# Fitting a nanobody to the bleomycin resistance protein

A surface that mixes charged groups with nonpolar patches poses a chemical problem: a binder must cover the nonpolar atoms while leaving each charge either a partner or access to water. Here the surface belongs to the bleomycin resistance protein, and the binder is a nanobody. Every structure is a computer model, and every binding outcome is a prediction rather than a measurement.

Target sequence: MSDIRIASIAPILPSHNLRRSMDYYHLLGFSCTPYQDGDGYAFLTRDGLEIHLRKAPDLIERHNPCGVYFYLDSGTTATLEAEFRAAGVEILSPLEPREWKMNEFMVSDPDGNLLRFGEKLA

Starting nanobody: EVQLVESGGGLVQPGGSLRLSCAASGFLFDFFSMSWVRQAPGKGLEWVADINYDGSKKYYVDSVKGRFTISRDNAKKSLYLQMNSLRAEDTAVYYCARLVQIGGDKPEVFHRGQGTLVTVSS

A model of the two together, with the target as the first chain:
Amino acid sequence: MSDIRIASIAPILPSHNLRRSMDYYHLLGFSCTPYQDGDGYAFLTRDGLEIHLRKAPDLIERHNPCGVYFYLDSGTTATLEAEFRAAGVEILSPLEPREWKMNEFMVSDPDGNLLRFGEKLA
Amino acid sequence: EVQLVESGGGLVQPGGSLRLSCAASGFLFDFFSMSWVRQAPGKGLEWVADINYDGSKKYYVDSVKGRFTISRDNAKKSLYLQMNSLRAEDTAVYYCARLVQIGGDKPEVFHRGQGTLVTVSS
């Protein structure tokens, strides 16, 4: 039991069109690599973190319940929000303190996956 | 600044046609699905139609299928609704909208314009 540890996790998110999604995630600062140069699966990396995209051609964006919460180092979340705004990314919910003791903002990707970025309040 | 400006509404007799337009600015219009929603006098908002980012997938509420056609022109950052065979029950304020799913029972209206009034009356 103590000799086995889960080393990391990579969320797999649905995407209607991987090329469009990779173009969007580049605006969020991710490096994007399609699997075997195909259109079915892609790997996204930033700051040592990994997310995957899987093609979902019948996805209806306004019904997509998927999302990811990204935890940031203290004092850095406002800078990331500004970086996204400068890249033309629209902030769905602006950075502010929340009742669950996080200072966070939220964006949506083109497929309706909700991406929350936050740091713990002191 | 995000703007959605609807136009093309007016008074029309039953069986007539109208074409609604929506000019979008201030966001990455060609990355996202767009919707038309409407609000009849004294009633709540009703979803009417969706179109995905490149126009390849279109969805309609049952009451308008075969009569309404949603379309978009990404080069002009414009969304359209062609309405044929209009009926009295189609009388409403029509809004160009971007909807998002935040986890409630229904998607929320993230952006909409001020609307354009369509009146179908003898």

Numbering runs sequentially along each chain, without an antibody scheme. Initially, the binder's CDR1 loop lays Phe31 and Phe32 against target Tyr24 and Pro110. In CDR2, Asp50 forms a salt bridge with target Arg62, and in CDR3, Arg98 pairs with target Glu90. Each variant is made from, and compared with, the best design so far, called the parent. All replacements are in the binder.

## F27M, L28V and Y53F

The predicted effect of F27M, L28V and Y53F is strongly unfavorable for binding. In the parent, CDR1's Phe27 grazes target Glu90 and its Leu28 rests on target Tyr24, while CDR2's Tyr53 lies against target Asn17 and Arg20. Phenylalanine lacks the hydroxyl with which Tyr53 can hydrogen-bond to Asn17. However, the variant has no reliable modeled placement, so the cause is uncertain. The parent stays.

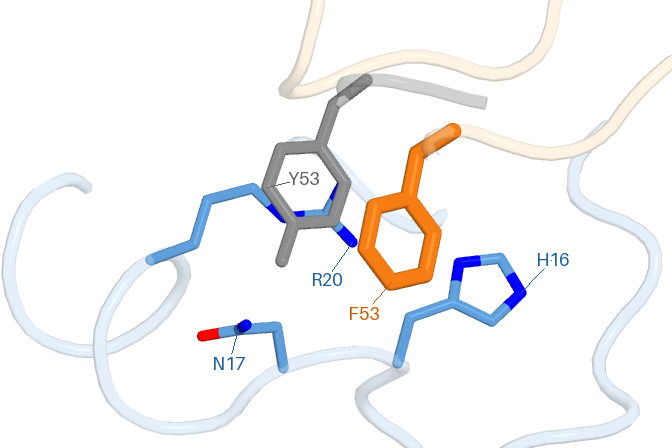
Y53F beside target His16, Asn17 and Arg20, with the old side chain gray, the new one orange and target residues blue. Only one of the repeated predictions is pictured each time, with dashes for its possible hydrogen bonds; the text goes by what most predictions agree on, which may be fewer bonds.

## F31E and F110M

Together, F31E and F110M likely disfavor complex formation severely. The parent's Phe31 contacts target Arg20, Asp23, Tyr24 and Pro110, and its CDR3 Phe110 covers target Glu90 and Leu92. Exchanging a ring for a carboxylate near Asp23 could be costly, but no dependable complex emerges to support that inference. Neither replacement is kept.

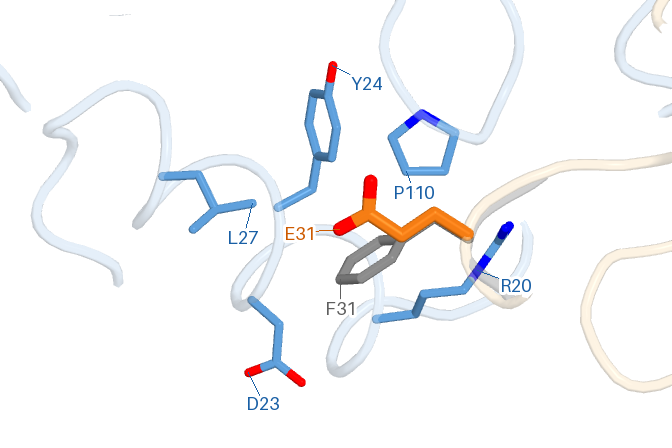
F31E, overlaid on the parent's pose, near target Arg20, Asp23, Tyr24 and Pro110.

## K57R and Y59F

With K57R and Y59F in CDR2, binding is expected to increase. Binder Lys57 forms a salt bridge with target Asp58 and hydrogen-bonds to the backbone of target Pro57. Arg57 instead lies against target His16 and Asp58 and bonds to the backbone of target Asp58 and Leu59, a loop that may suit its broad guanidinium group. Either ring at position 59 contacts target Ile60. The two effects cannot be separated, and both replacements enter the parent.

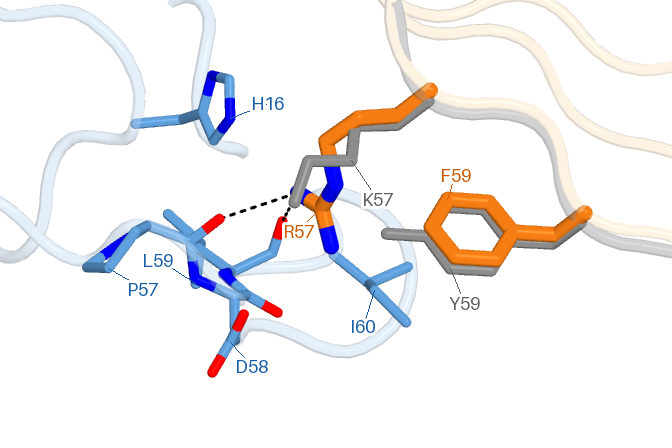
K57R and Y59F with target His16 and the loop from Pro57 to Ile60.

## Q101N

For Q101N in CDR3, predicted binding is higher. Binder Gln101 leans on target His63 and Asn64, whereas Asn101 hydrogen-bonds to the backbone of target Arg62 and His63. A side chain shorter by one methylene plausibly positions the amide better against the main chain. This variant becomes the parent.

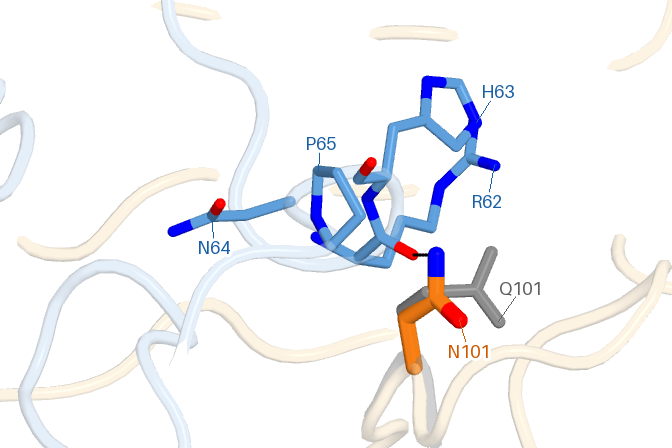
Q101N beside target Arg62, His63, Asn64 and Pro65.

## D30K, F31Y and Y53W

The computed effect of D30K, F31Y and Y53W is roughly neutral for binding. Neither residue at binder position 30 holds a lasting target contact. Tyr31 keeps target Arg20, Tyr24 and Pro110 but loses Asp23, and Trp53 covers target Asn17 and Arg20 without tyrosine's hydrogen bond. Binder Val2 and Leu28 also leave target Glu90 and Tyr24, respectively. The effects may be small or may cancel, and the parent is retained.

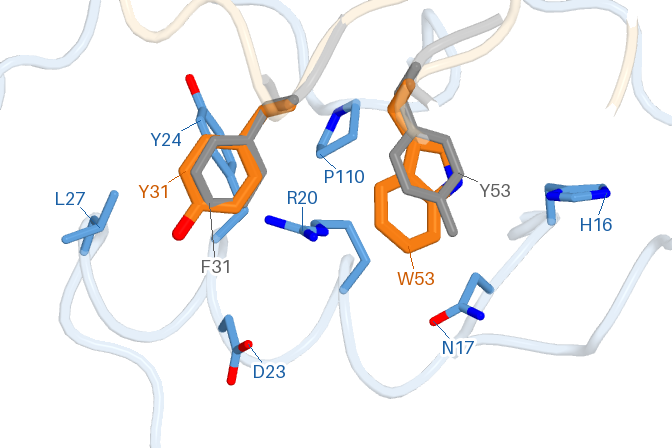
F31Y and Y53W near target Asn17, Arg20, Tyr24 and Pro110.

## F31M, D50E and N52D

Combining F31M, D50E and N52D likely leaves complex formation about the same. Binder Met31 touches target Asp23 and Tyr24 and loses Pro110, while a hydrogen bond from its backbone replaces the packing against target Arg20. In CDR2, Glu50 preserves the salt bridge to target Arg62, and Asp52 only brushes target His16 and Arg20. Conserved charge pairing may help explain the tolerance. None of these replacements carries forward.

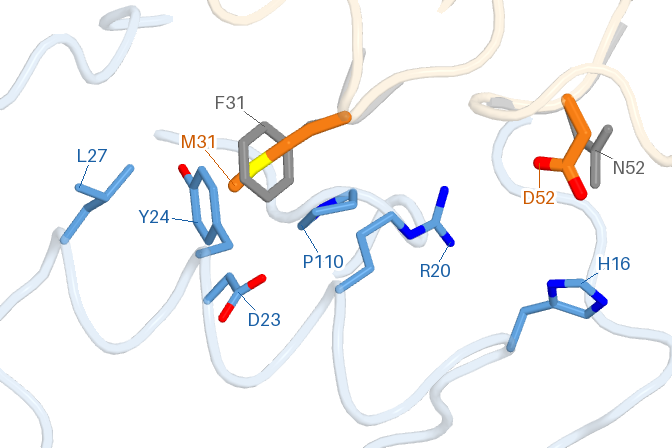
F31M and N52D with target His16, Arg20, Asp23 and Tyr24.

## S33M and F110D

After S33M and F110D, binding is expected to fall far below the parent's. CDR1's Ser33 hydrogen-bonds to target Glu61 through both backbone and side chain, and methionine is bulkier and has no hydroxyl. Aspartate at binder position 110 puts a charge where a ring meets target Leu92. Either could be disruptive, but the variant cannot be placed on the target with confidence. It is set aside.

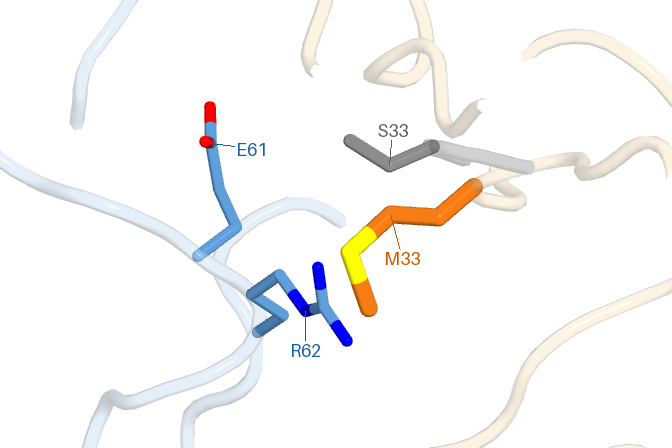
S33M beside target Glu61 and Arg62.

## F31Y, Y53W and F110L

For F31Y, Y53W and F110L, modeled binding is higher. Binder Tyr31 again meets target Arg20, Tyr24 and Pro110, Trp53 covers target Asn17 and Arg20, and Leu110 maintains the nonpolar contact with target Leu92. Elsewhere, binder Asn101 settles against target His63 and Asn64, while binder Val100 leaves Leu92.

The same aromatic pair gives a neutral prediction alongside D30K, which suggests that Leu110 helps or that Lys30 offsets a benefit. Neither is tested alone. All three replacements pass into the new parent.

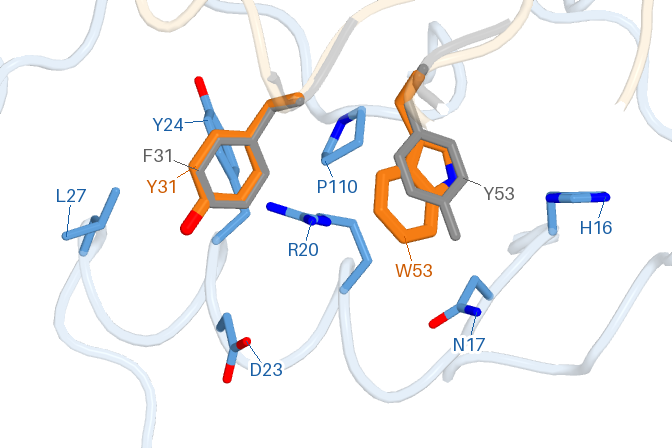
F31Y and Y53W among target Asn17, Arg20, Asp23, Tyr24 and Pro110.

## Y31R and W53Y

Y31R with W53Y is predicted to be highly unfavorable for binding. Arginine brings positive charge to where the binder's ring meets target Arg20, so repulsion is possible, and Tyr53 offers target Asn17 and Arg20 a smaller face. Without a trustworthy model of this complex, both ideas remain conjecture. The parent is unchanged.

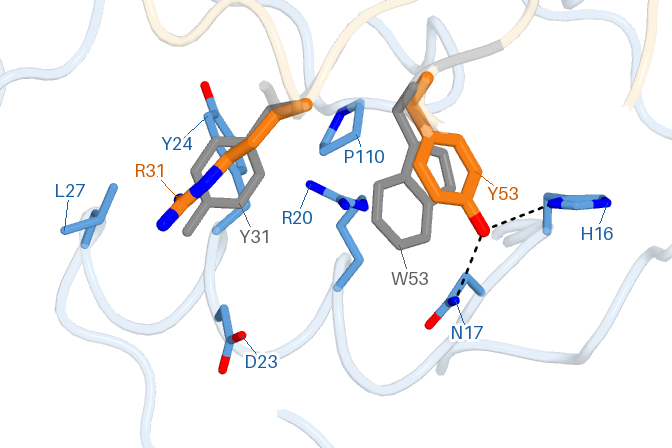
Y31R and W53Y near target Asn17, Arg20, Tyr24 and Pro110.

## Y31M

Y31M alone likely disfavors complex formation. Binder Met31 contacts target Asp23 and Tyr24 but gives up Arg20 and Pro110. Its neighbors loosen too: binder Leu28 and Phe32 both lose target Tyr24, and Leu28 also loses target Gly88. A rigid ring may support CDR1 better in this parent; methionine's earlier neutral result involves a different parent and accompanying replacements. Tyr31 stays.

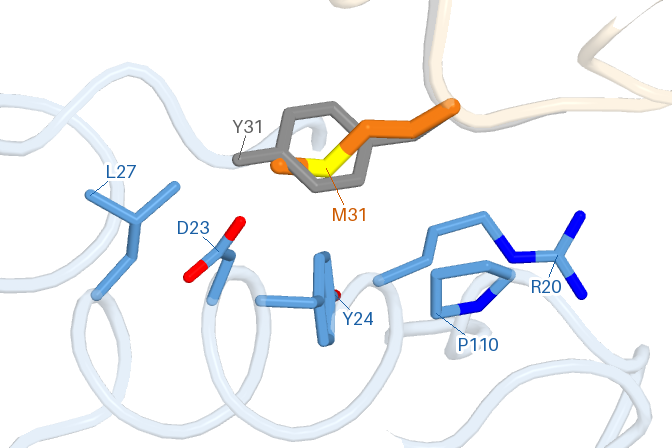
Y31M with target Arg20, Asp23, Tyr24 and Pro110.

## Y31V

With Y31V, binding is expected to decrease. Valine retains target Tyr24 and Pro110 but appears too short to cover target Arg20, which now forms a salt bridge with binder Asp30. Binder Val2 and Leu28 lose target Glu90 and Tyr24, respectively. The new ion pair apparently does not repay the lost packing, and the parent stands.

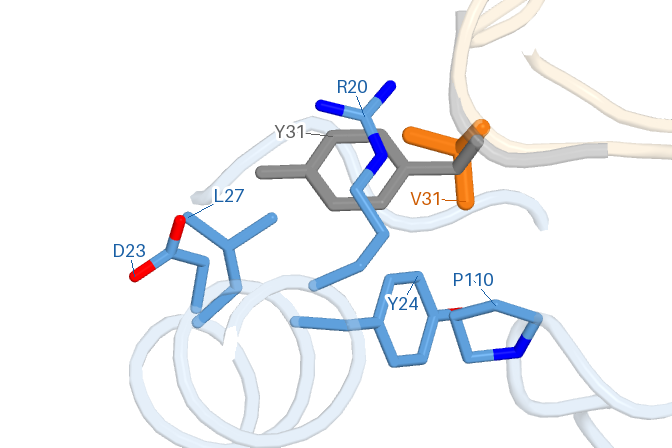
Y31V facing target Arg20, Tyr24 and Pro110.

## Y31F, R57K and N101Q

For Y31F, R57K and N101Q, which restore starting residues, predicted binding is much lower. Binder Phe31 keeps tyrosine's partners and adds target Asp23. Lys57 regains its salt bridge with target Asp58, but binder positions 57 and 101 both lose their hydrogen bonds to the target backbone, and binder Val2 and Leu28 shed contacts. The result agrees with the isolated benefit of Q101N, although each reversal's share is unknown. The variant is dropped.

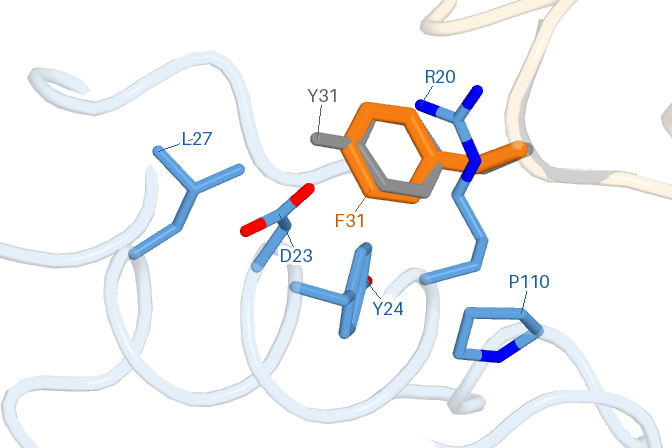
Y31F beside target Arg20, Asp23, Tyr24 and Pro110.

## F59L and V100L

The computed effect of F59L and V100L is favorable for binding. Binder Leu59 holds the contact with target Ile60 without a ring. In CDR3, Val100 only skims target Arg62 and Leu114, whereas the longer Leu100 sits against Leu114. This nonpolar fit may outweigh the contacts that binder Val2, Arg57 and Ile102 lose with target Glu90, His16 and Leu114, respectively. The gain belongs to the pair, and both join the parent.

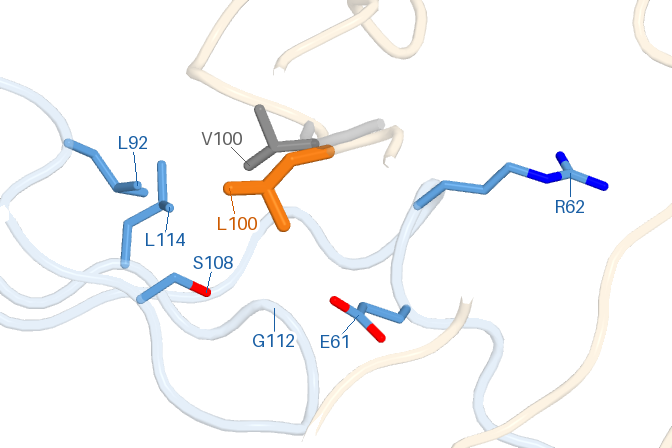
V100L near target Arg62, Leu92 and Leu114.

## F32Y, L59I and L100T

F32Y, L59I and L100T likely impair complex formation greatly. Binder Tyr32 keeps target Pro110 and hydrogen-bonds to the backbone of target Ser108, but loses target Tyr24. Ile59 still meets target Ile60, while the smaller, polar Thr100 scarcely reaches target Leu114. Lost nonpolar packing is a plausible cause, despite gains that include a salt bridge from binder Arg57 to target Asp58. The parent is kept.

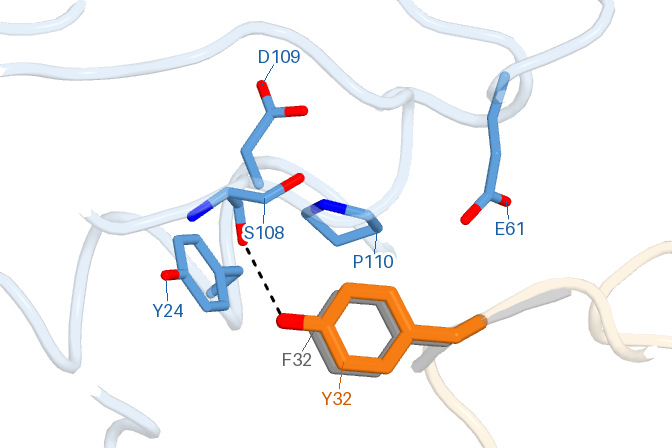
F32Y with target Tyr24, Ser108 and Pro110.

## W53Y and L99E

With W53Y and L99E, binding is expected to drop sharply. Binder Tyr53 recovers its hydrogen bond to target Asn17, and binder Ile102 gains target Leu114. CDR3's Glu99 lies against target Arg62 as leucine does, without forming a salt bridge. These contacts do not explain the drop, though stripping water from the carboxylate or shrinking the ring could contribute. Neither replacement is adopted.

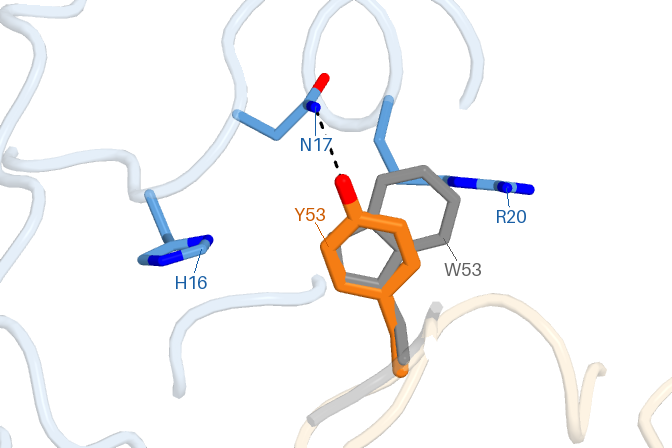
W53Y beside target His16, Asn17 and Arg20.

## The resulting design

The best design combines F31Y, Y53W, K57R, Y59L, V100L, Q101N and F110L. Its predicted binding is far better than the starting nanobody's, and its interface is modeled with confidence.

Final sequence: EVQLVESGGGLVQPGGSLRLSCAASGFLFDYFSMSWVRQAPGKGLEWVADINWDGSRKLYVDSVKGRFTISRDNAKKSLYLQMNSLRAEDTAVYYCARLLNIGGDKPEVLHRGQGTLVTVSS

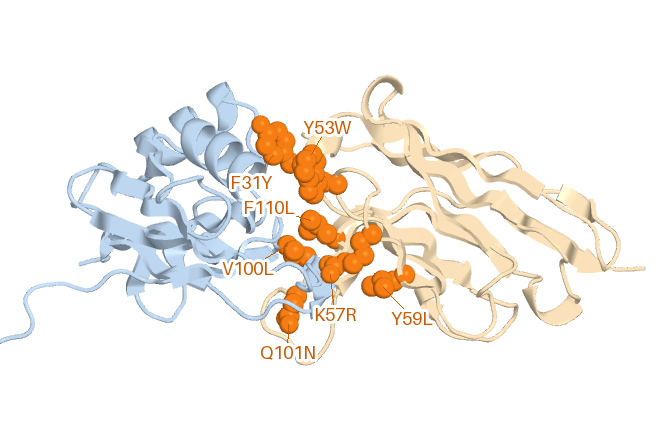
The final complex, with the target pale blue, the binder pale orange and side chains that differ from the start as orange spheres.

## What this target wants from a binder

The predictions favor aromatic residues around the target's Arg20 and Tyr24: binder Tyr31 and Phe32, which also cover target Pro110, and binder Trp53, which reaches target Asn17. Leucines at binder positions 59, 100 and 110 suit target Ile60, Leu114 and Leu92, respectively. The favored polar residues are binder Arg57, along the backbone of target Pro57 to Leu59, and binder Asn101, beside target His63. Only the preferences at positions 31 and 101 rest on single replacements.

The best model also retains binder Ser33 against target Glu61, an acid at binder position 50 against target Arg62, and binder Arg98 and His111 against target Glu90.

The predictions argue against replacing binder Tyr31 with methionine or valine. With less certainty, because the changes occur in groups, they discourage charge at positions 31, 99 and 110, bulk at 33, and added polarity at 32 and 100.